# Minibinder variants against a Bosea NIPSNAP family protein

The target is a NIPSNAP family containing protein from Bosea.

Target sequence: MIHQLRIYEIFERNKGAFHARFRDHAMRIMARHGFQIVAMWETASAGRTEFAYILAWPDNETRTAHWTTFLADPEWIEIKRVTSIEYGNLVGIVEDRIMTLTDYSPTGAISA

Starting binder sequence: GAEERALRRIRELERELKEILKDPSPSLEAQAKIYDALYQILKEYKSKDLGFPVLHIIARVVVKDPDADSRALAAKHFQKIIADPDLELLMSV

This is the structural model for those sequences.
Amino acid sequence: MIHQLRIYEIFERNKGAFHARFRDHAMRIMARHGFQIVAMWETASAGRTEFAYILAWPDNETRTAHWTTFLADPEWIEIKRVTSIEYGNLVGIVEDRIMTLTDYSPTGAISA
Amino acid sequence: GAEERALRRIRELERELKEILKDPSPSLEAQAKIYDALYQILKEYKSKDLGFPVLHIIARVVVKDPDADSRALAAKHFQKIIADPDLELLMSV
């Protein structure tokens, strides 16, 4: 079991469109491609607004395969195209970290 | 402008790829040349208006092409695109 932390810079001027895209489209398409979303957060720090989420994967091969099929999903590609035209860039800087759970982490807080 | 010419080139490459894939035993070398050319266009322009058409072209092969070797080659090239830190399309949801 590995975890993937993703942190997106998002923008106050259009974060409503970002949240709508993620909530109403990305989550269900990700589920179709076998994604396990652990949790999602918004925060403001260091002069920017951030959206953070954690994914759970059985291994790195599964992570790579499912990211590929999700990003190749024609419905998802079209949603990104349309929202890019209407709202411009919804996401700025992306941070991405592959993490291994420590053996002293509370059981069930992440895997659920 | 330059992006219009690039989009016309992308559509030419798409047509060439469709012709290659009609062969019962499609050339993997010919397909790879198409994917390399598409990738170079993305690296030159770094534009969402060009990026989404390129992703569509390659993704269609990854998802739907009947030839397994063609699907695997397309997936390899698609992964190269989405892993490139210079291409903003790859990392955001």

All structures and changes in binding described here are computational predictions, not experimental observations.

Variant 1. F52L shortens a phenylalanine in binder helix 3 that rests against target K80 and R81. Predicted binding is weaker, and the starting design remains the running best. The variant cannot be placed reliably on the target. Leucine may cover the long aliphatic stems of lysine and arginine less well than a flat ring does.

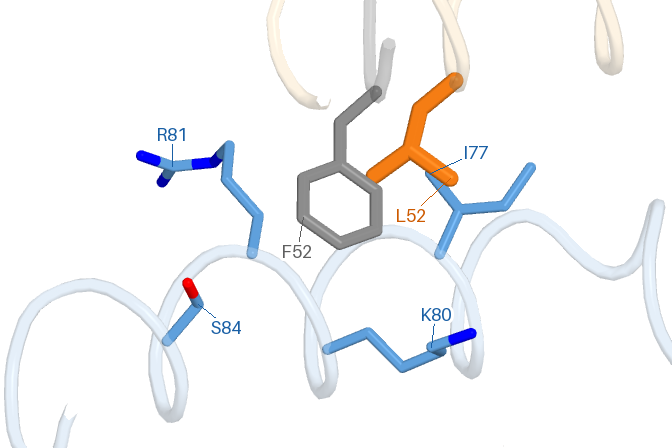
F52L near target I77, K80, R81 and S84, with the old side chain gray, the new one orange and target residues blue. Throughout, dashed lines are the polar contacts of just the one model drawn; the text goes by what most predictions agree on, which may be fewer bonds.

Variant 2. F78I replaces a helix 4 ring that packs against target L71 and A72. This variant is inferior by the score and is dropped. Its binding mode is uncertain, but a shorter, β-branched side chain probably cannot fill the same space, despite being hydrophobic.

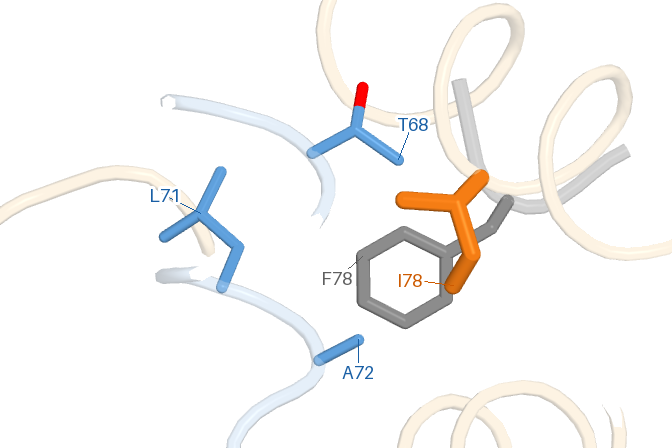
F78I beside target T68, L71 and A72.

Variant 3. F52Y adds a hydroxyl to the ring lying on target K80 and R81. The mutation is predicted to be neutral and is not carried forward. Tyrosine keeps both contacts and also reaches target I77, suggesting that either ring serves in this background.

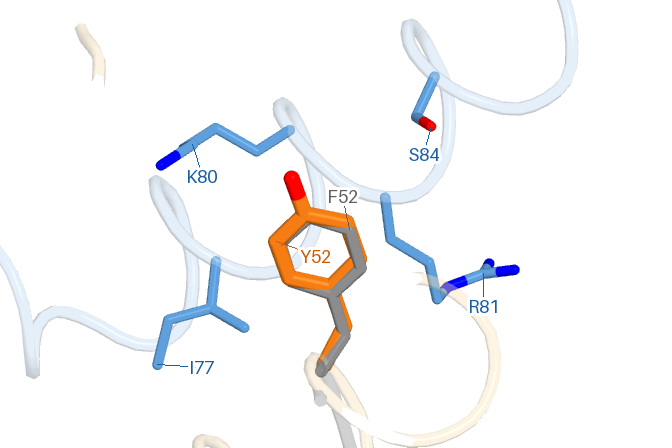
F52Y with target I77, K80, R81 and S84.

Variant 4. I82M changes a helix 4 residue in contact with target T68 and L71. Computed binding goes up sharply, and this becomes the running best. Methionine retains those partners and adds target W67, probably because its longer, flexible chain reaches farther. Elsewhere, binder K48 gains a hydrogen bond to target S84, while binder H56 meets target P74 and hydrogen-bonds to E78.

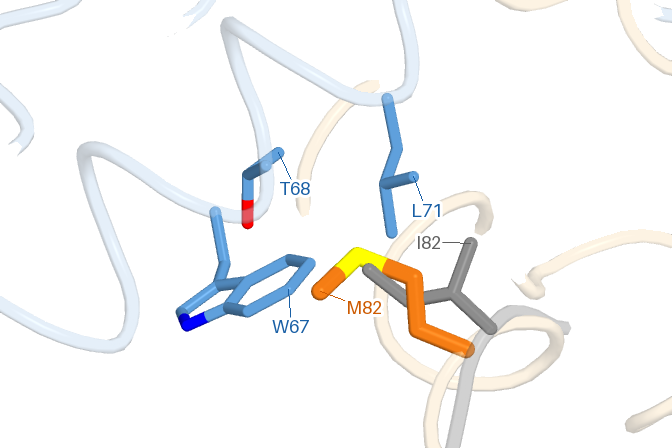
I82M among target W67, T68 and L71.

Variant 5. K48N and V93M are made together. In helix 3, K48 hydrogen-bonds to target S84 and N89; the C-terminal V93 sits in a largely aromatic pocket of target Y8, F22, M30, W67, F70 and W76. The pair is predicted to be deleterious and is discarded. Asparagine keeps only the S84 bond, and methionine leaves the pocket while retaining a backbone hydrogen bond to target R21. Binder M82 also loses target W67 and T68. One replacement may be too short and the other too long, though their effects cannot be separated.

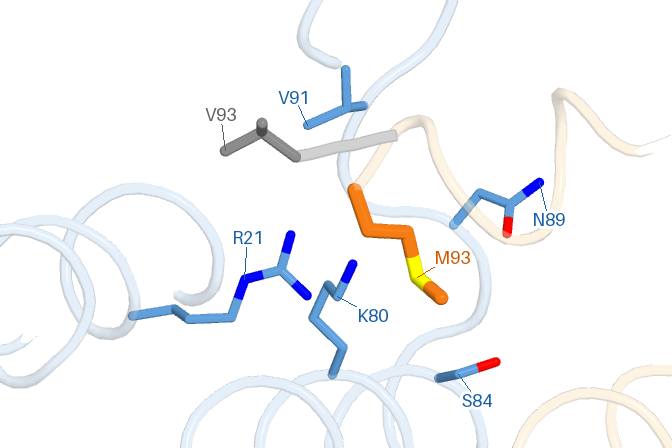
V93M near target R21, K80, S84, N89 and V91, with the old binder laid onto the new pose.

Variant 6. H56E replaces the helix 3 histidine touching target P74, I77 and E78, and V93F enlarges the valine in the pocket. Predicted binding is much weaker, so neither is kept. No dependable pose emerges. Glutamate could be repelled by target E78, and phenylalanine could overfill the pocket.

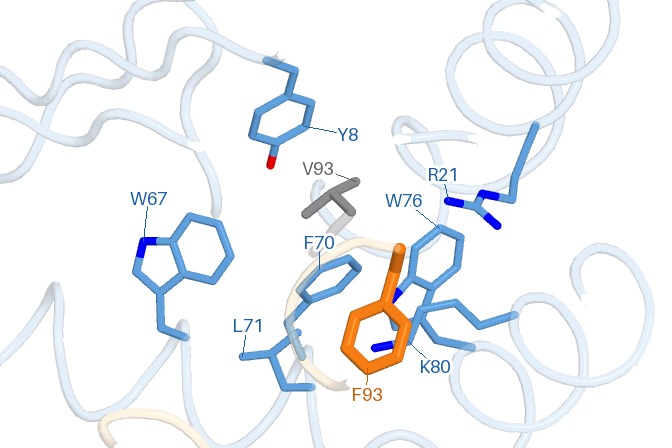
V93F laid onto the earlier design's pose, with target Y8, R21, W67, F70 and W76.

Variant 7. A59G removes a helix 3 methyl group that meets target A72, while S92K lengthens a residue of the C-terminal loop lying against target V91. The variant is far superior by the score and becomes the running best. Glycine only grazes A72, and lysine brushes target N89 and V91 through V94. The binder shifts, bringing its F52, V62 and V93 against target I77, T69 and K80, respectively; V93 now lies outside the pocket, and binder M82 loses target W67. The gain may come from this repositioning, since the new residues' faint contacts do not explain it.

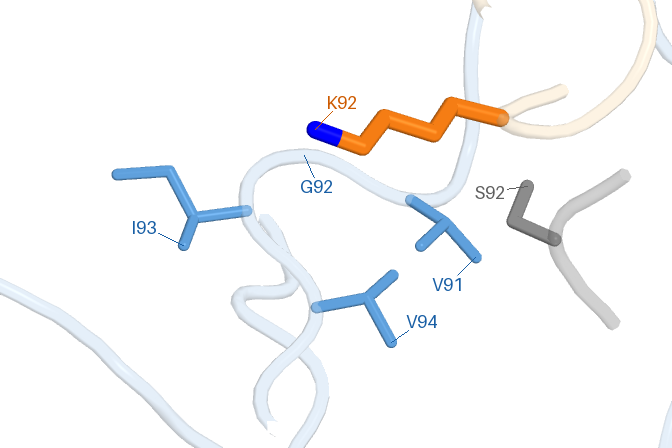
S92K alongside target V91, G92, I93 and V94.

Variant 8. G59A restores the methyl near target A72, and F78D replaces the ring now touching target L71, A72 and I77. Computed binding goes down steeply, and the running best stands. The complex cannot be modelled with confidence. A charge on this nonpolar patch is a likely cause, although the reversion may contribute.

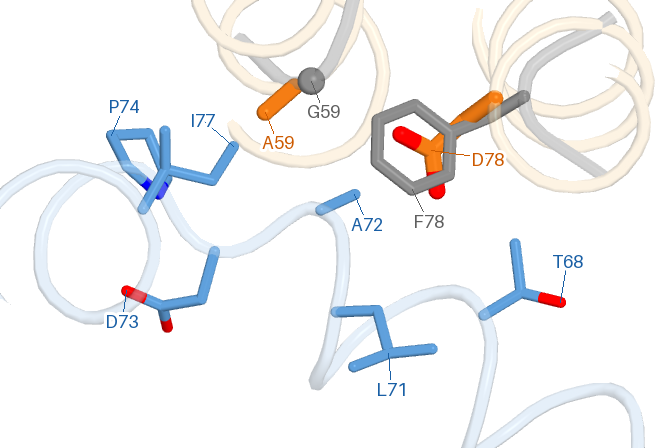
F78D and G59A laid onto the earlier design's pose, near target L71, A72, P74 and I77.

Variant 9. F52E puts an acid in place of the ring covering target I77, K80 and R81, and K92V shortens the lysine skimming the target strand around G92. The pair is predicted to be strongly deleterious and is dropped. In a shifted pose, glutamate forms a salt bridge with target K80, while valine touches target V91 and makes a backbone hydrogen bond to K80. Binder K48 loses its bonds to target S84 and N89. The new interactions apparently do not make up for the lost packing and hydrogen bonds.

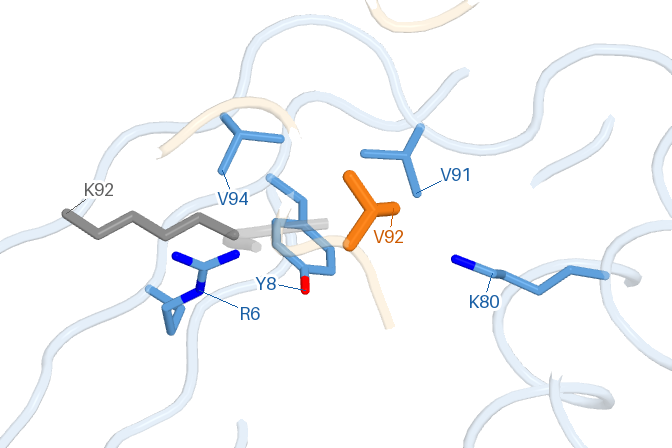
K92V near target R6, Y8, K80, V91 and V94, with the old binder laid onto the new pose.

Variant 10. Q79D alters a helix 4 glutamine that touches and hydrogen-bonds to target T68, and K92F replaces the loop lysine near target V91. This variant is far inferior by the score and is set aside. Its placement is unresolved. Aspartate may be too short to keep the bond, or the rigid ring may fit poorly beside the target strand.

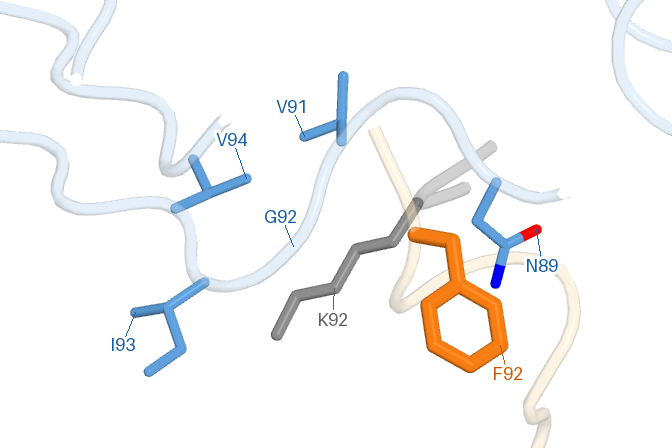
K92F laid onto the earlier design's pose, beside target N89 and V91 through V94.

Variant 11. F78N exchanges the ring on target L71, A72 and I77 for a small amide. Predicted binding is far weaker, leaving the running best unchanged. There is no reliable structure to inspect, but asparagine is uncharged, which suggests that losing the large nonpolar surface is costly even without adding a charge.

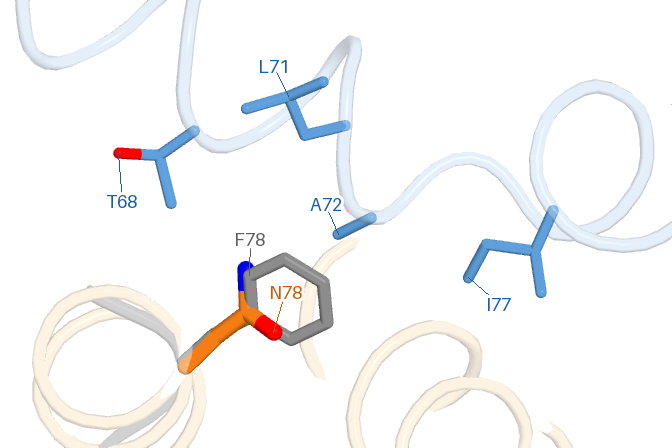
F78N laid onto the earlier design's pose, with target T68, L71, A72 and I77.

Variant 12. F52Y, at the ring on target I77, K80 and R81, is combined with H56F, at the histidine that contacts target P74 and I77 and hydrogen-bonds to E78. Computed binding goes down, and the pair is not retained. Tyrosine touches only K80 and R81, and phenylalanine only P74. The lost hydrogen bond may matter, but F52Y was neutral in a different background and cannot be assumed harmless here.

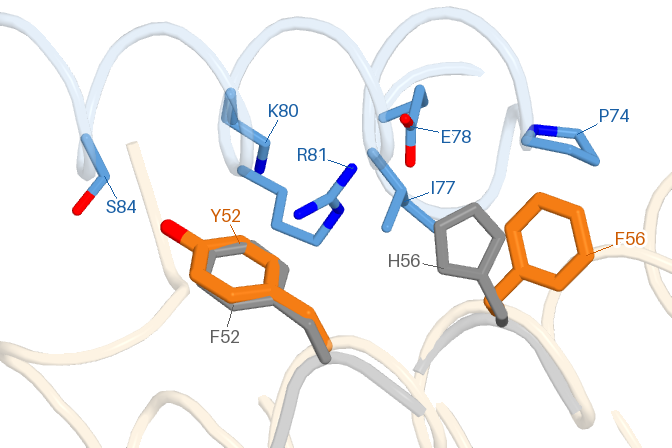
F52Y and H56F with target P74, I77, E78, K80 and R81.

Variant 13. V63M extends a helix 3 valine lying on target A72 and P74, while M82N replaces the methionine against target T68 and L71. The result is inferior by the score and is not kept. Binder M63 spreads over target H33, T69, A72 and D73, whereas N82 has only a glancing contact with L71. Lost hydrophobic packing at position 82 plausibly outweighs anything gained at 63.

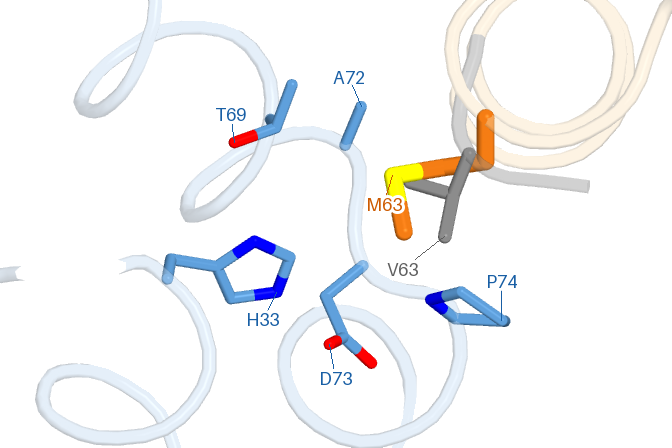
V63M among target H33, T69, A72, D73 and P74.

Variant 14. F52Y again changes the ring on target I77, K80 and R81, now with A72K, at a binder helix 4 position that has no persistent target contact. Predicted binding is much weaker, and both are discarded. Lysine makes no lasting contact either, and tyrosine loses I77. Binder H56 parts from target E78, while binder V93 trades target K80 for Y8, F22 and F70. These mixed changes do not readily explain so large a drop.

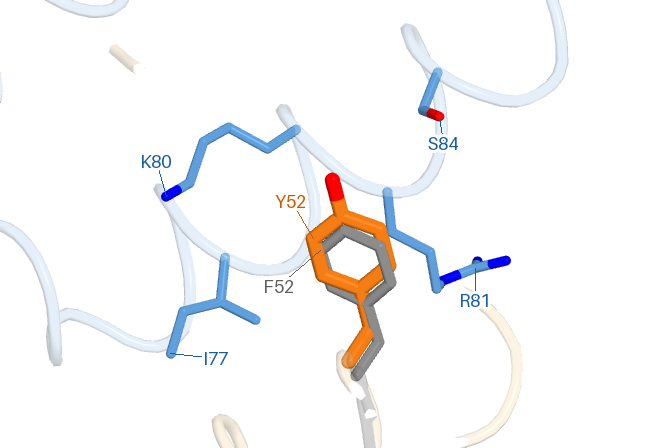
F52Y beside target I77, K80, R81 and S84.

Variant 15. G59D adds an acid where glycine grazes target A72. V93E adds another at the terminal valine, which touches target K80 and S84 and bonds through its backbone to target R21 and L90. Together they are predicted to be highly deleterious and are dropped. No trustworthy pose is obtained. Aspartate may crowd the closely approaching helices, and glutamate would be a poor match for the nearby hydrophobic pocket.

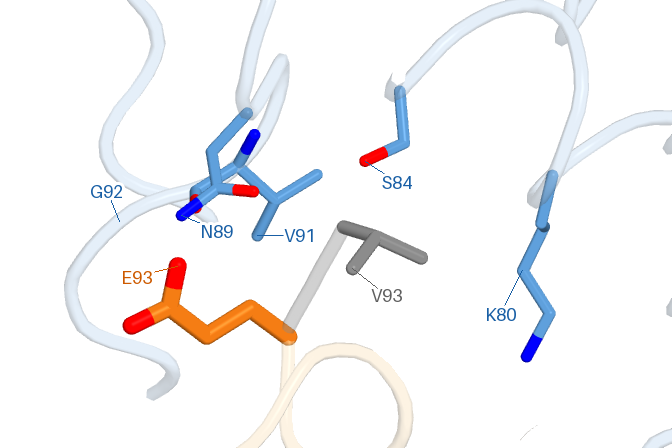
V93E laid onto the earlier design's pose, near target K80, S84, N89, V91 and G92.

Variant 16. F52M swaps the ring over target I77, K80 and R81 for a flexible chain, and K92L removes the charge beside target V91 through V94. Computed binding goes down markedly, so the running best stays. The geometry is uncertain. The result fits a preference for a ring at position 52, though leucine at 92 could share responsibility.

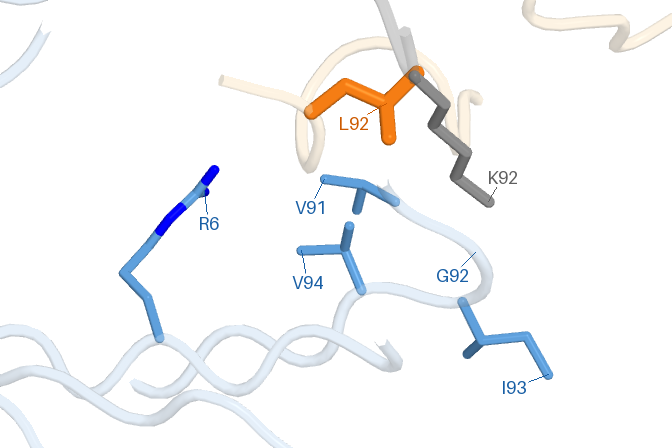
K92L with target R6 and V91 through V94.

Variant 17. R60T shortens a helix 3 arginine in slight contact with target A72 and P74, and L89E changes a loop leucine with no consistent target partner. Predicted binding is stronger, making this the running best. Threonine stays marginal, but glutamate hydrogen-bonds to target N89. The backbones of binder L90 and K92 gain bonds to target K80, and K92 settles against target V91, although binder H56 loses target I77 and E78. Better anchoring of the loop is a plausible reason, but neither mutation is tested alone.

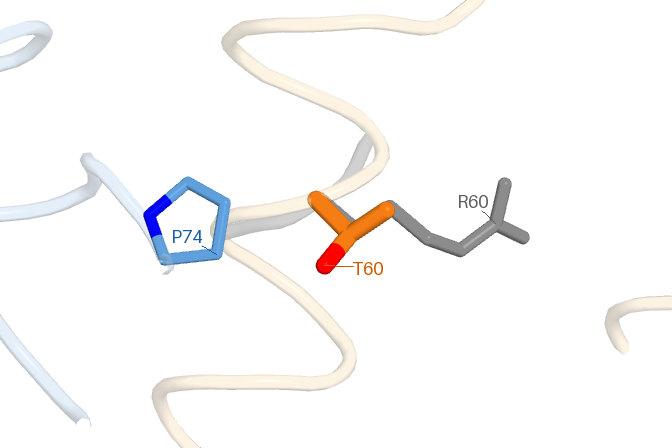
R60T next to target P74.

Variant 18. F78V shrinks the helix 4 residue resting on target L71 and A72. The variant is far inferior by the score and is not adopted. The binder moves, placing valine against target T64; binder F52 loses target K80 and R81, and binder K48 loses target N89. The large ring probably helps hold the whole interface in register.

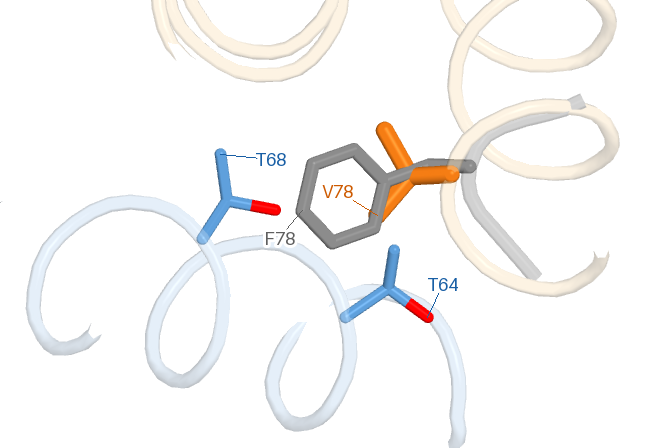
F78V near target T64 and T68, with the old binder laid onto the new pose.

The best design overall is variant 17, which carries A59G, R60T, I82M, L89E and S92K. Its predicted binding is much stronger than that of the starting design, and its interface is modelled with confidence.

Final binder sequence: GAEERALRRIRELERELKEILKDPSPSLEAQAKIYDALYQILKEYKSKDLGFPVLHIIGTVVVKDPDADSRALAAKHFQKIMADPDLEELMKV

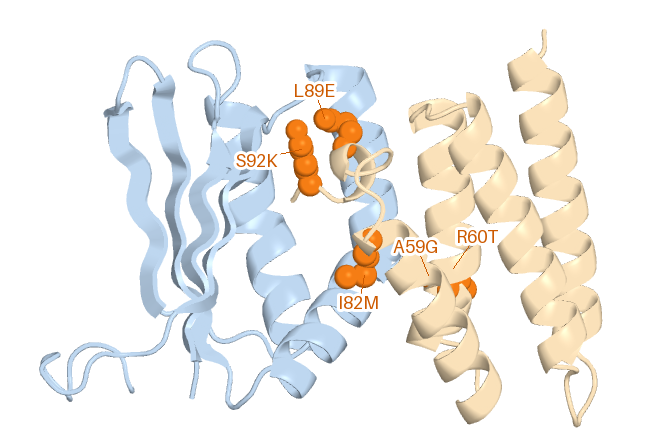
The whole final complex, with the target pale blue, the binder pale orange and side chains that differ from the start as orange spheres.

The predictions favor a binder that lays nonpolar side chains along the target's helical surface from W67 to R81. Binder position 78 needs phenylalanine against target L71 and A72, since isoleucine, valine and asparagine each weaken predicted binding on their own. Position 82 favors methionine, which reaches target W67, T68 and L71 and is the only gain traced to a single mutation. Position 52 favors an aromatic ring across target I77, K80 and R81. Around this core, the best model has long polar side chains making hydrogen bonds: binder K48 to target S84 and N89, Q79 to target T68, and E89 to target N89.

At the C-terminus, the predictions favor a compact valine at 93, which in the final model occupies the aromatic pocket and bonds through its backbone to target R21. Binder G59 with K92, and T60 with E89, are supported only as pairs. The clearest things to avoid are smaller or polar residues at 78 and nonaromatic ones at 52. On the less direct evidence of paired mutations, the predictions also disfavor bulky or acidic residues at 93, hydrophobic replacements for K92, shorter side chains at 48, 79 and 82, and glutamate or phenylalanine in place of H56.